Mutational analysis of a nanobody against an oxidoreductase FAD/NAD(P)-binding domain

The target is an oxidoreductase FAD/NAD(P)-binding domain-containing protein from Microbacteriaceae, possibly represented here by a single domain. The site comprises a β-strand and the loops and helices around it.

Target sequence: MQLIAGGSGVVPLLAMARARAVADSAAPFRLLCSTRSPDDAMYADEISRLPPAAFTVSWVYTRQPPPGWPRTAGRVTDAELAQLCWPPAERPAVFVCGPTSFVEAVADALVRIGHEPARIRTERFGGSS

Starting nanobody (VHH): QVQLVESGGGLVQTGGSLRLSCAASGRTSLIRAVGWFRQAPGKEREFVSSILLVNPGTFYANSVKGRFTISRDNAKNTVYLQMNSLKAEDTAVYYCAASNNDFPPYPKPERYHYWGQGTQVTVSS

Here is the predicted structure of the unmutated complex.
Amino acid sequence: MQLIAGGSGVVPLLAMARARAVADSAAPFRLLCSTRSPDDAMYADEISRLPPAAFTVSWVYTRQPPPGWPRTAGRVTDAELAQLCWPPAERPAVFVCGPTSFVEAVADALVRIGHEPARIRTERFGGSS
Amino acid sequence: QVQLVESGGGLVQTGGSLRLSCAASGRTSLIRAVGWFRQAPGKEREFVSSILLVNPGTFYANSVKGRFTISRDNAKNTVYLQMNSLKAEDTAVYYCAASNNDFPPYPKPERYHYWGQGTQVTVSS
């Protein structure tokens, strides 16, 4: 399963991650969190307590990365999604949650890199459309 | 799970060099970051260096910056710490640690989930 969060979109995805931790599922989860800076990261301590045998966590910073961070600040790119997420060949169930513009950009990028649209679920917060 | 085994420690004179290795085995695809920590007698464990494995960023404590270099060999699932210009204050047990989370690549040992047993480095005059 692939979880992709923009800002406060981490809240519902963290609930899903905790349910997996209790269920003792064998399938590994990958969590990708997009945030403005480390200081704006929601639930960072709670995310660090997810079972390490069942989860990986990667962070993308859109405005102010930590000093020495290897990426330029910005929204996640197609190349970074391909690098950080489960590859399309694994046919993961994908959940994308965040502001409308984030969700739409990420969902489009996932399809461009080869993920099946039917396997992508989206949840939008804020920003009308 | 993930297992980490350090090697390459030993006795070296001031100004000398050592290269530490951290070999990872098990479910190594879960690892997002590897760090080196050290602990001198009577002191708390302190951060030395870390490397992000997917997005290859490197980080150093101020006390070792310019003297130590962290690197990785993906083919061998091994992270290295090259230690040059060694000083008496570098004497410690060096620990390799790994995390499934790259947030942020930080000096706090509690952010690392897997630990090696340590390797002794002794710098004599």
């Amino acid at each position: 399963m692939q979880l992709i969060a923009g800002g406060s979109g981490v809240v519902p995805l963290l609930a899903m991650a905790r349910a997996r931790a209790v269920a003792d599922s064998a399938a590994p989860f990958r969590l990708l969190c997009s945030t403005r800076s480390p200081d704006d990261a929601m639930y960072a301590d709670e995310i660090s307590r997810l079972p390490p045998a069942a989860f990986t966590v990667s962070w993308v910073y859109t405005r102010q990365p930590p000093p020495g961070w290897p990426r330029t600040a910005g929204r996640v790119t197609d190349a970074e999604l391909a690098q950080l997420c489960w590859p399309p060949a694994e046919r993961p169930a994908v959940f994308v949650c965040g502001p409308t513009s984030f969700v739409e950009a990420v969902a489009d990028a996932l399809v461009r890199i080869g993920h099946e649209p039917a396997r992508i679920r989206t949840e939008r917060f804020g920003g009308s459309s | 799970q993930v297992q980490l085994v350090e090697s390459g420690g030993g006795l070296v004179q001031t100004g000398g060099s050592l290269r530490l290795s951290c070999a990872a085995s098990g479910r190594t695809s879960l690892i997002r970051a590897v760090g080196w920590f050290r602990q001198a007698p009577g002191k708390e464990r302190e951060f030395v260096s870390s490397i992000l494995l997917v997005n290859p960023g490197t980080f150093y404590a101020n006390s070792v910056k310019g003297r130590f270099t962290i690197s990785r060999d993906n083919a061998k699932n091994t992270v290295y710490l090259q230690m040059n210009s060694l000083k008496a204050e570098d004497t410690a047990v060096y620990y390799c640690a790994a995390s499934n989370n790259d947030f942020p690549p930080y000096p706090k040992p509690e952010r690392y989930h897997y630990w090696g047993q340590g390797t002794q480095v002794t710098v004599s005059s």

All structures and binding effects are computed, with no experimental measurement behind them. Numbering is sequential along each chain, and residues belong to the nanobody unless marked as the target's. Each design is made from the template, the best sequence up to that point.

1. L30F/R32Q is predicted to bind more weakly than the starting nanobody. In CDR1, F30 keeps the leucine's contact with target A53 but trades target T56 for P28. Q32 removes a positive charge near target R30, and its hydrogen bond shifts from target T56 to S58. These exchanges do not clearly explain the loss.

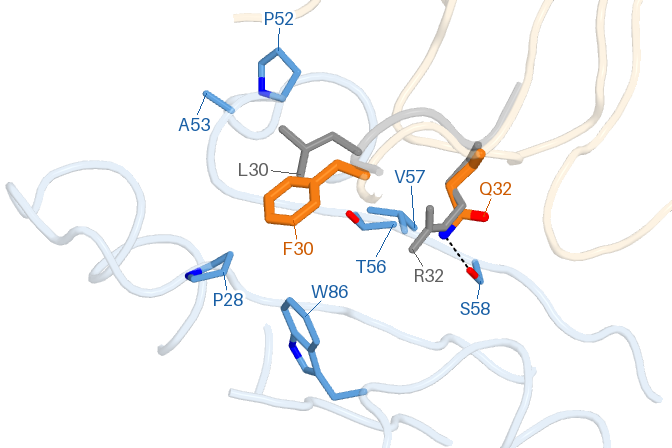
L30F/R32Q near target P28, A53, T56 and S58, with old side chains gray, new ones orange and target residues blue. Dashes in these pictures mark polar contacts in a single prediction; only those that persist from model to model count as bonds in the text.

2. D102L/P105N is predicted to destabilize the complex severely, and no reliable pose emerges. In the template, D102 of CDR3 pairs backbone to backbone with target V57 and hydrogen-bonds to the backbone of target W59, whereas P105 has no persistent contact. Leucine may suit this polar setting poorly, although the mutations are not separated.

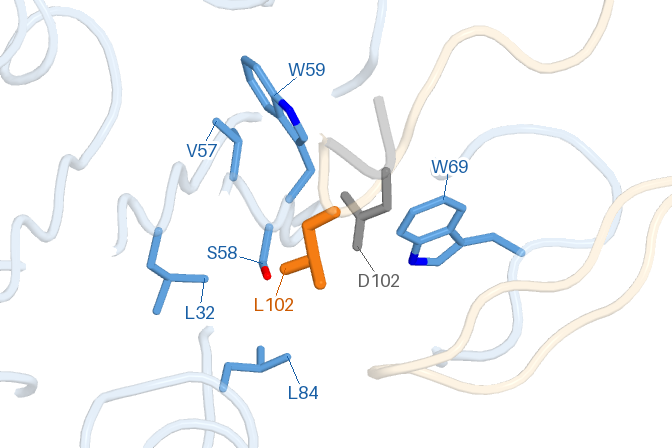
D102L, overlaid on the template's pose, beside target V57, S58, W59 and W69.

3. With N55F/Y106F, the modelled interface improves, and this design becomes the template. In CDR2, F55 retains the asparagine's contacts with target P70 and R71 and extends to target V60, E80 and L84. In CDR3, F106 rests against target W69, where the tyrosine made no lasting contact. Added nonpolar packing at either position could account for the gain.

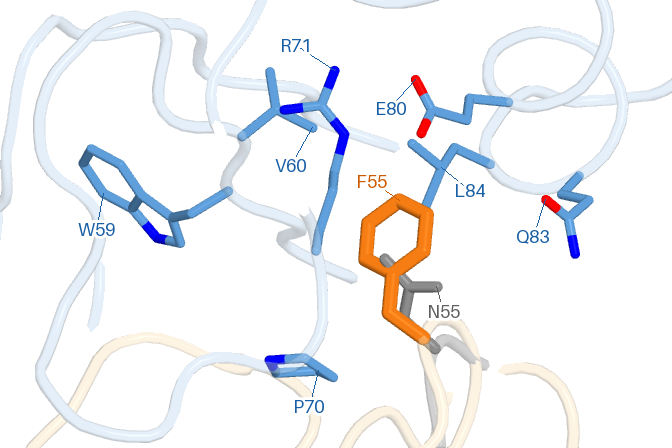
N55F among target V60, P70, R71, E80 and L84.

4. R32Q/F55T/F103Y/P107D is predicted to bind far more weakly, with no dependable placement on the target. Threonine probably cannot span the surface covered by F55, and Y103 adds a hydroxyl to a CDR3 ring that sat among target P38, A41, A44 and W59. Both are plausible costs, but neither is isolated.

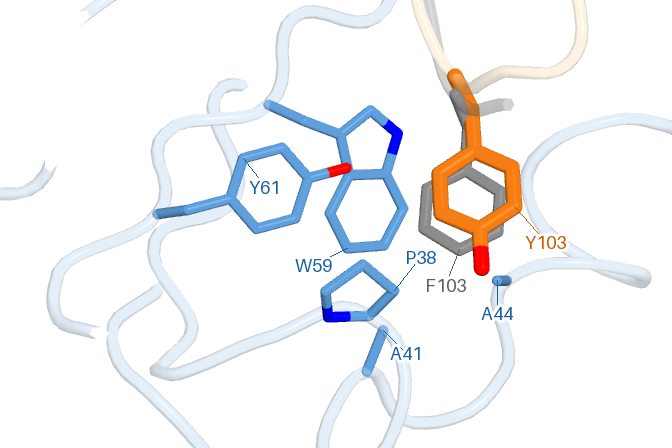
F103Y with target P38, A41, A44 and W59.

5. The modelled interface deteriorates sharply with F55M/P56S/F59L/N101Q. M55 lies against target Q83 and L84 but gives up target V60, P70, R71 and E80. Q101 keeps the hydrogen bond to target W59 and loses the one to target S48. S56 and L59 preserve their predecessors' contacts, though nearby L52 leaves target W69. Reduced CDR2 packing probably contributes.

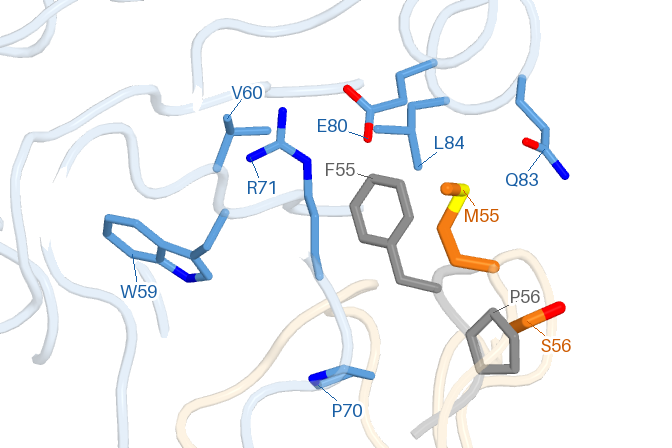
F55M/P56S near target V60, P70, R71, Q83 and L84.

6. P104H/F106W leaves predicted binding essentially unchanged, and the template is retained. H104 contacts target P66 as the proline did, while the larger ring at position 106 moves from target W69 to P66 and P67. This part of CDR3 appears to accept alternative ways of covering the target loop.

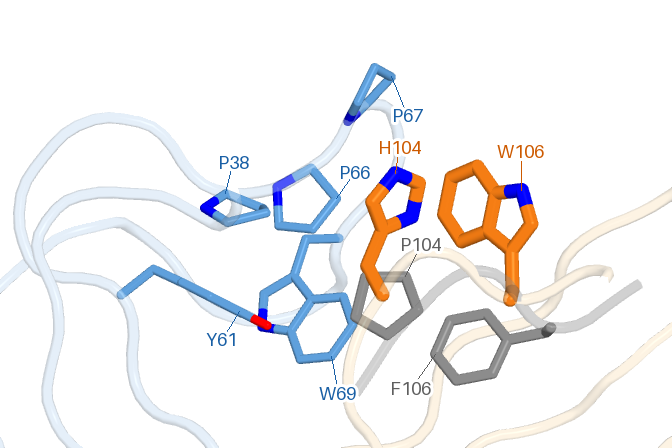
P104H/F106W beside target P66, P67 and W69.

7. R27G/N101D has little effect on the modelled interface and is not adopted. G27 in CDR1 forfeits a hydrogen bond to the backbone of target A26. D101, similar in shape to asparagine, still touches target V57 and hydrogen-bonds to target W59, which may explain why it is tolerated.

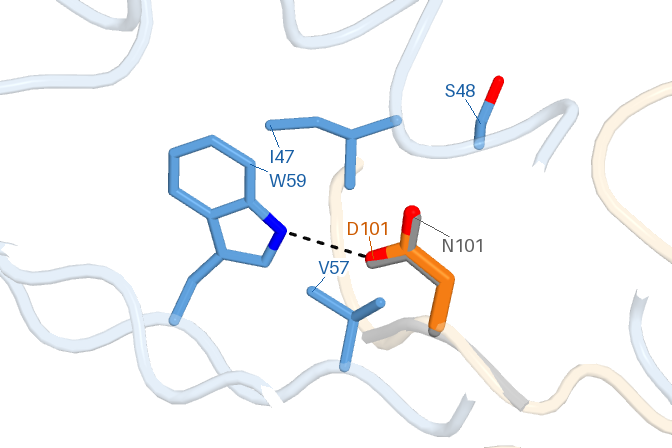
N101D with target S48, V57 and W59.

8. R27K/V54T is predicted to bind about as tightly as the template, which stays in place. K27 loses the arginine's hydrogen bond and only grazes target A53. T54, close to valine in size, remains against target L84 and forms a backbone hydrogen bond to target Q83. Both conservative changes seem easily accommodated.

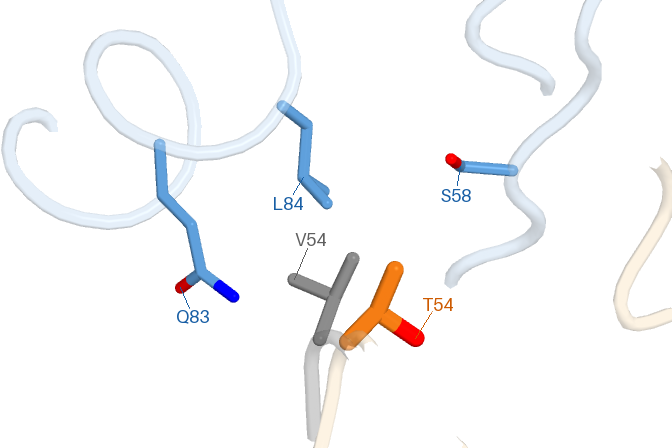
V54T beside target Q83 and L84.

9. L30V/F103D is predicted to destabilize the complex greatly. D103 retains only target W59 from the patch that the phenylalanine covered, and it brings a charge to a largely nonpolar surface. The shorter V30 loses target P28 and A53, along with its backbone hydrogen bond to target T56. Lost packing in both loops is the likely cause.

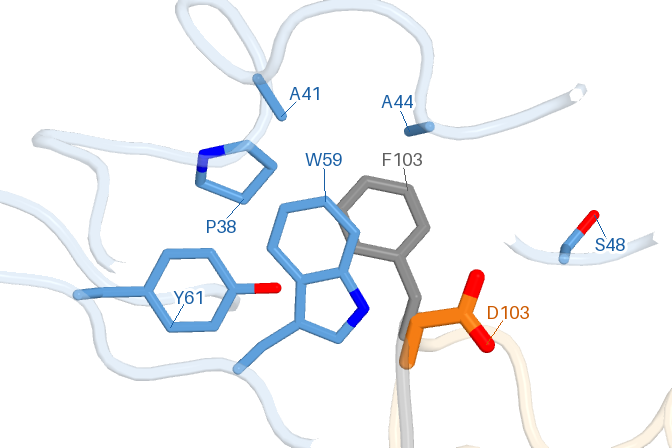
F103D with target P38, A41, A44 and W59.

10. For N100G/F106I, predicted binding is much weaker and the pose is uncertain. In the template, N100 contacts target P52 and F55 and pairs with the backbone of target V57. Glycine may make this segment too flexible, while isoleucine removes the ring that met target W69.

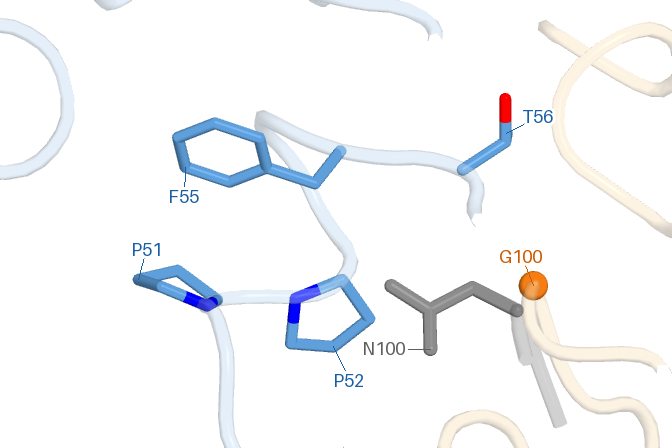
N100G near target P52, F55 and T56.

11. With F103H/Y114Q, the modelled interface deteriorates. H103 keeps most of the phenylalanine's packing and adds a hydrogen bond to target Y61, but loses target A41. At the end of CDR3, Q114 gives up the tyrosine's packing and hydrogen bond with target P52. The new polar contact apparently does not offset these losses.

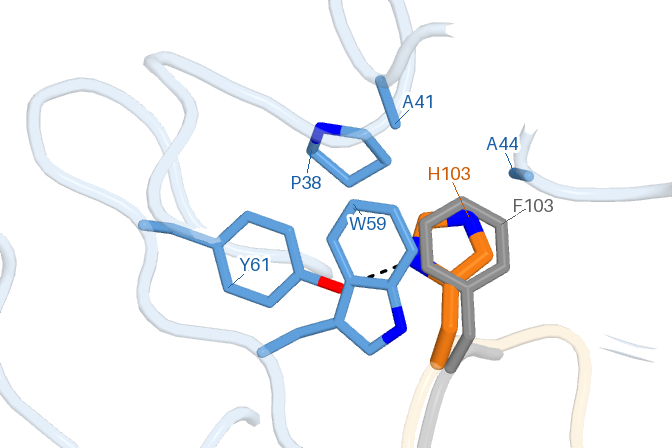
F103H among target P38, A44, W59 and Y61.

12. L30F/P107D is predicted to bind more tightly and is carried forward. F30 leaves target A53 but now lies against target P28, R30, F55, T56 and W86, a broader footprint than it had in design 1. R32 and N100 also gain hydrogen bonds. D107 has no consistent target contact, so aromatic packing by F30 is a plausible explanation, although an indirect effect of D107 cannot be excluded.

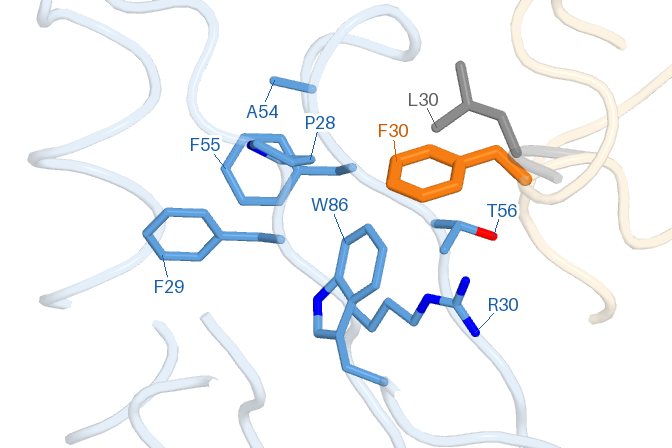
L30F among target P28, R30, F55, T56 and W86.

13. A large destabilization of the complex is predicted for R32Q/R111Y. Q32 keeps a hydrogen bond to target S58 but exchanges target T56 for the backbone of target V57. In CDR3, Y111 touches target S48 without the arginine's hydrogen bond, and elsewhere nanobody F55 loses target V60 and P70. The contacts do not establish which mutation is responsible.

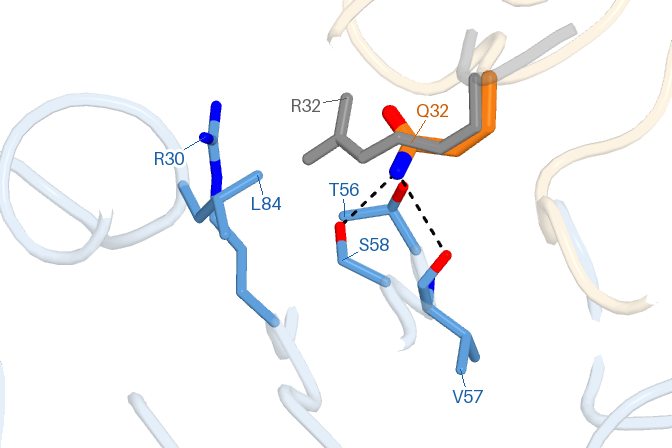
R32Q near target R30, T56, V57 and S58.

14. F30I/R32Q/F59I/F103Y is predicted to bind much more weakly, and its pose cannot be assigned with confidence. The isoleucines replace rings that contacted the patch around target W86 and, at position 59, target G68. As in design 4, Y103 accompanies a large loss, but again among several mutations.

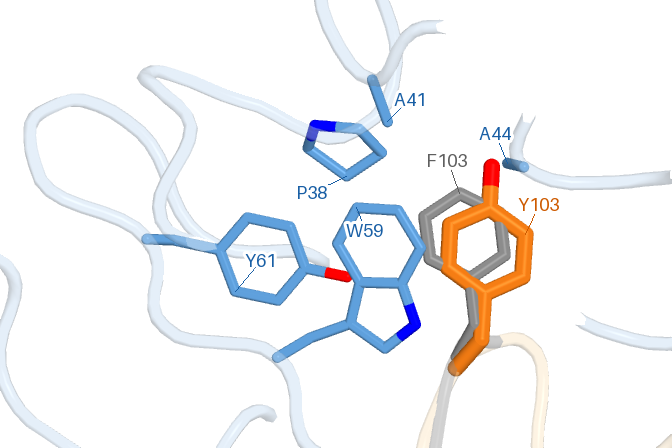
F103Y beside target P38, A44, W59 and Y61.

15. I31L/R32Q/P56D/S99R is predicted to stabilize the complex and becomes the template. Q32 preserves the arginine's hydrogen bonds to both target T56 and S58, contacts target V57, and removes the like charge near target R30. L31 and R99 make no sustained target contact, and D56 only brushes target P70. Relief of repulsion may help, but the earlier designs containing R32Q all fared worse, so any benefit seems to depend on the surrounding sequence.

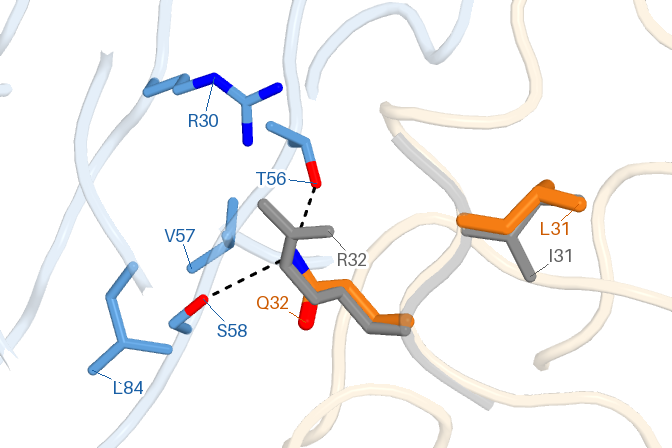
I31L/R32Q with target R30, T56, V57 and S58.

16. The modelled interface deteriorates greatly with F30L/G57D/F59I/N101G, leaving no trustworthy pose. The rings at positions 30 and 59 are removed, as is the N101 side chain, which lay between its hydrogen-bond partners, target S48 and W59. D57 adds bulk and charge near target P70. Any of these changes could contribute.

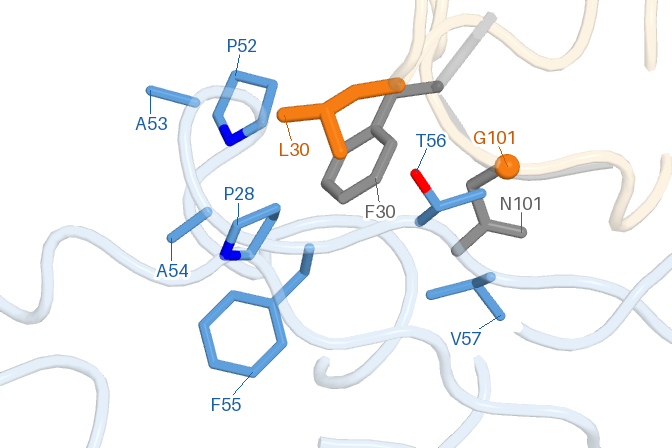
F30L/N101G near target P28, F55, T56 and V57.

17. F55T/N101R/D102N/H113R is predicted to bind far more weakly, again without a well-defined pose. The mutations alter residues that contact target P70 and R71, the target strand from V57 to W59, and target P52. Arginine may be too long for position 101, although its effect cannot be separated from the others.

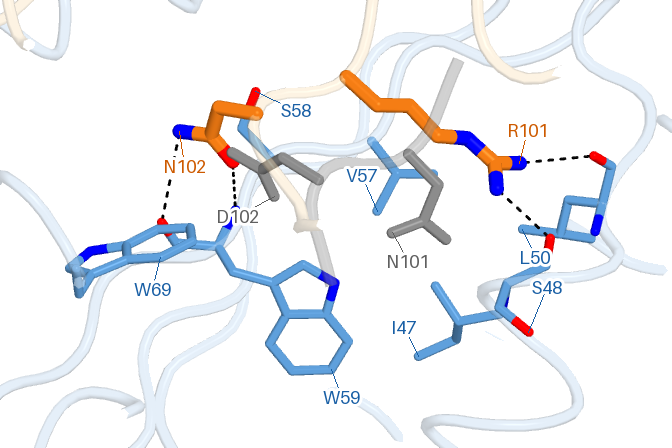
N101R/D102N with target S48, V57, S58 and W59.

18. R27I/N100F is predicted to destabilize the complex. F100 maintains backbone hydrogen bonds with target T56 and V57 but lacks the asparagine's bonds to the backbone of target P52 and F55. I27 likewise loses a bond to the backbone of target A53. New packing against target P52 apparently fails to replace these polar contacts.

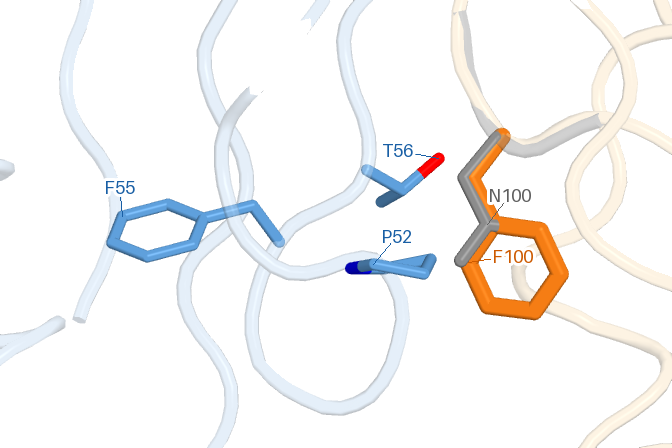
N100F beside target P52, F55 and T56.

Design 15 is the best overall. It combines N55F/Y106F, L30F/P107D and I31L/R32Q/P56D/S99R, has a confidently modelled interface, and is predicted to bind much more tightly than the starting nanobody.

Final sequence: QVQLVESGGGLVQTGGSLRLSCAASGRTSFLQAVGWFRQAPGKEREFVSSILLVFDGTFYANSVKGRFTISRDNAKNTVYLQMNSLKAEDTAVYYCAARNNDFPPFDKPERYHYWGQGTQVTVSS

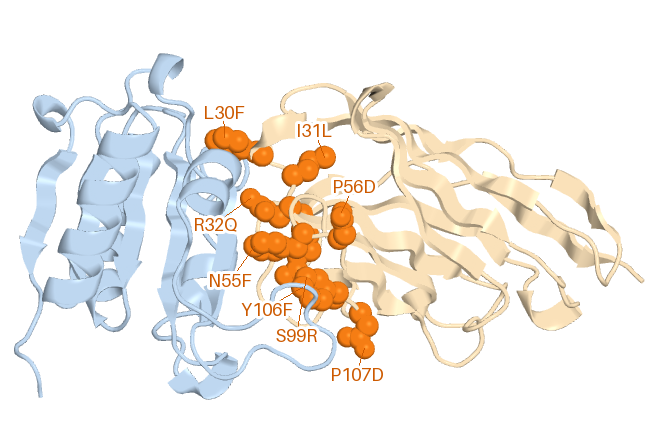
The final complex, with the target pale blue, the nanobody pale orange and side chains that differ from the start as orange spheres.

The predictions favor a polar center flanked by aromatic packing. At the center, N100, N101 and D102 hydrogen-bond along the target strand from F55 to W59, and short polar side chains appear to suit them, with aspartate tolerated at 101. Position 32 suits a polar side chain that reaches both target T56 and S58, with glutamine favored only in one of the combinations tried.

On the flanks, the models favor phenylalanine at 103 against target P38, A41, A44 and W59, at 30 against target P28, F55 and W86, and at 55 against target P70 and R71. Rings at 106 and 114 cover the target's P66–W69 loop and P52, respectively, while positions 27, 54 and 104 allow some variation. The changes to avoid, all inferred from combined mutations, are more polar residues at 103, nonaromatic replacements at 30 and 55, and glycine or bulky side chains at 100 to 102.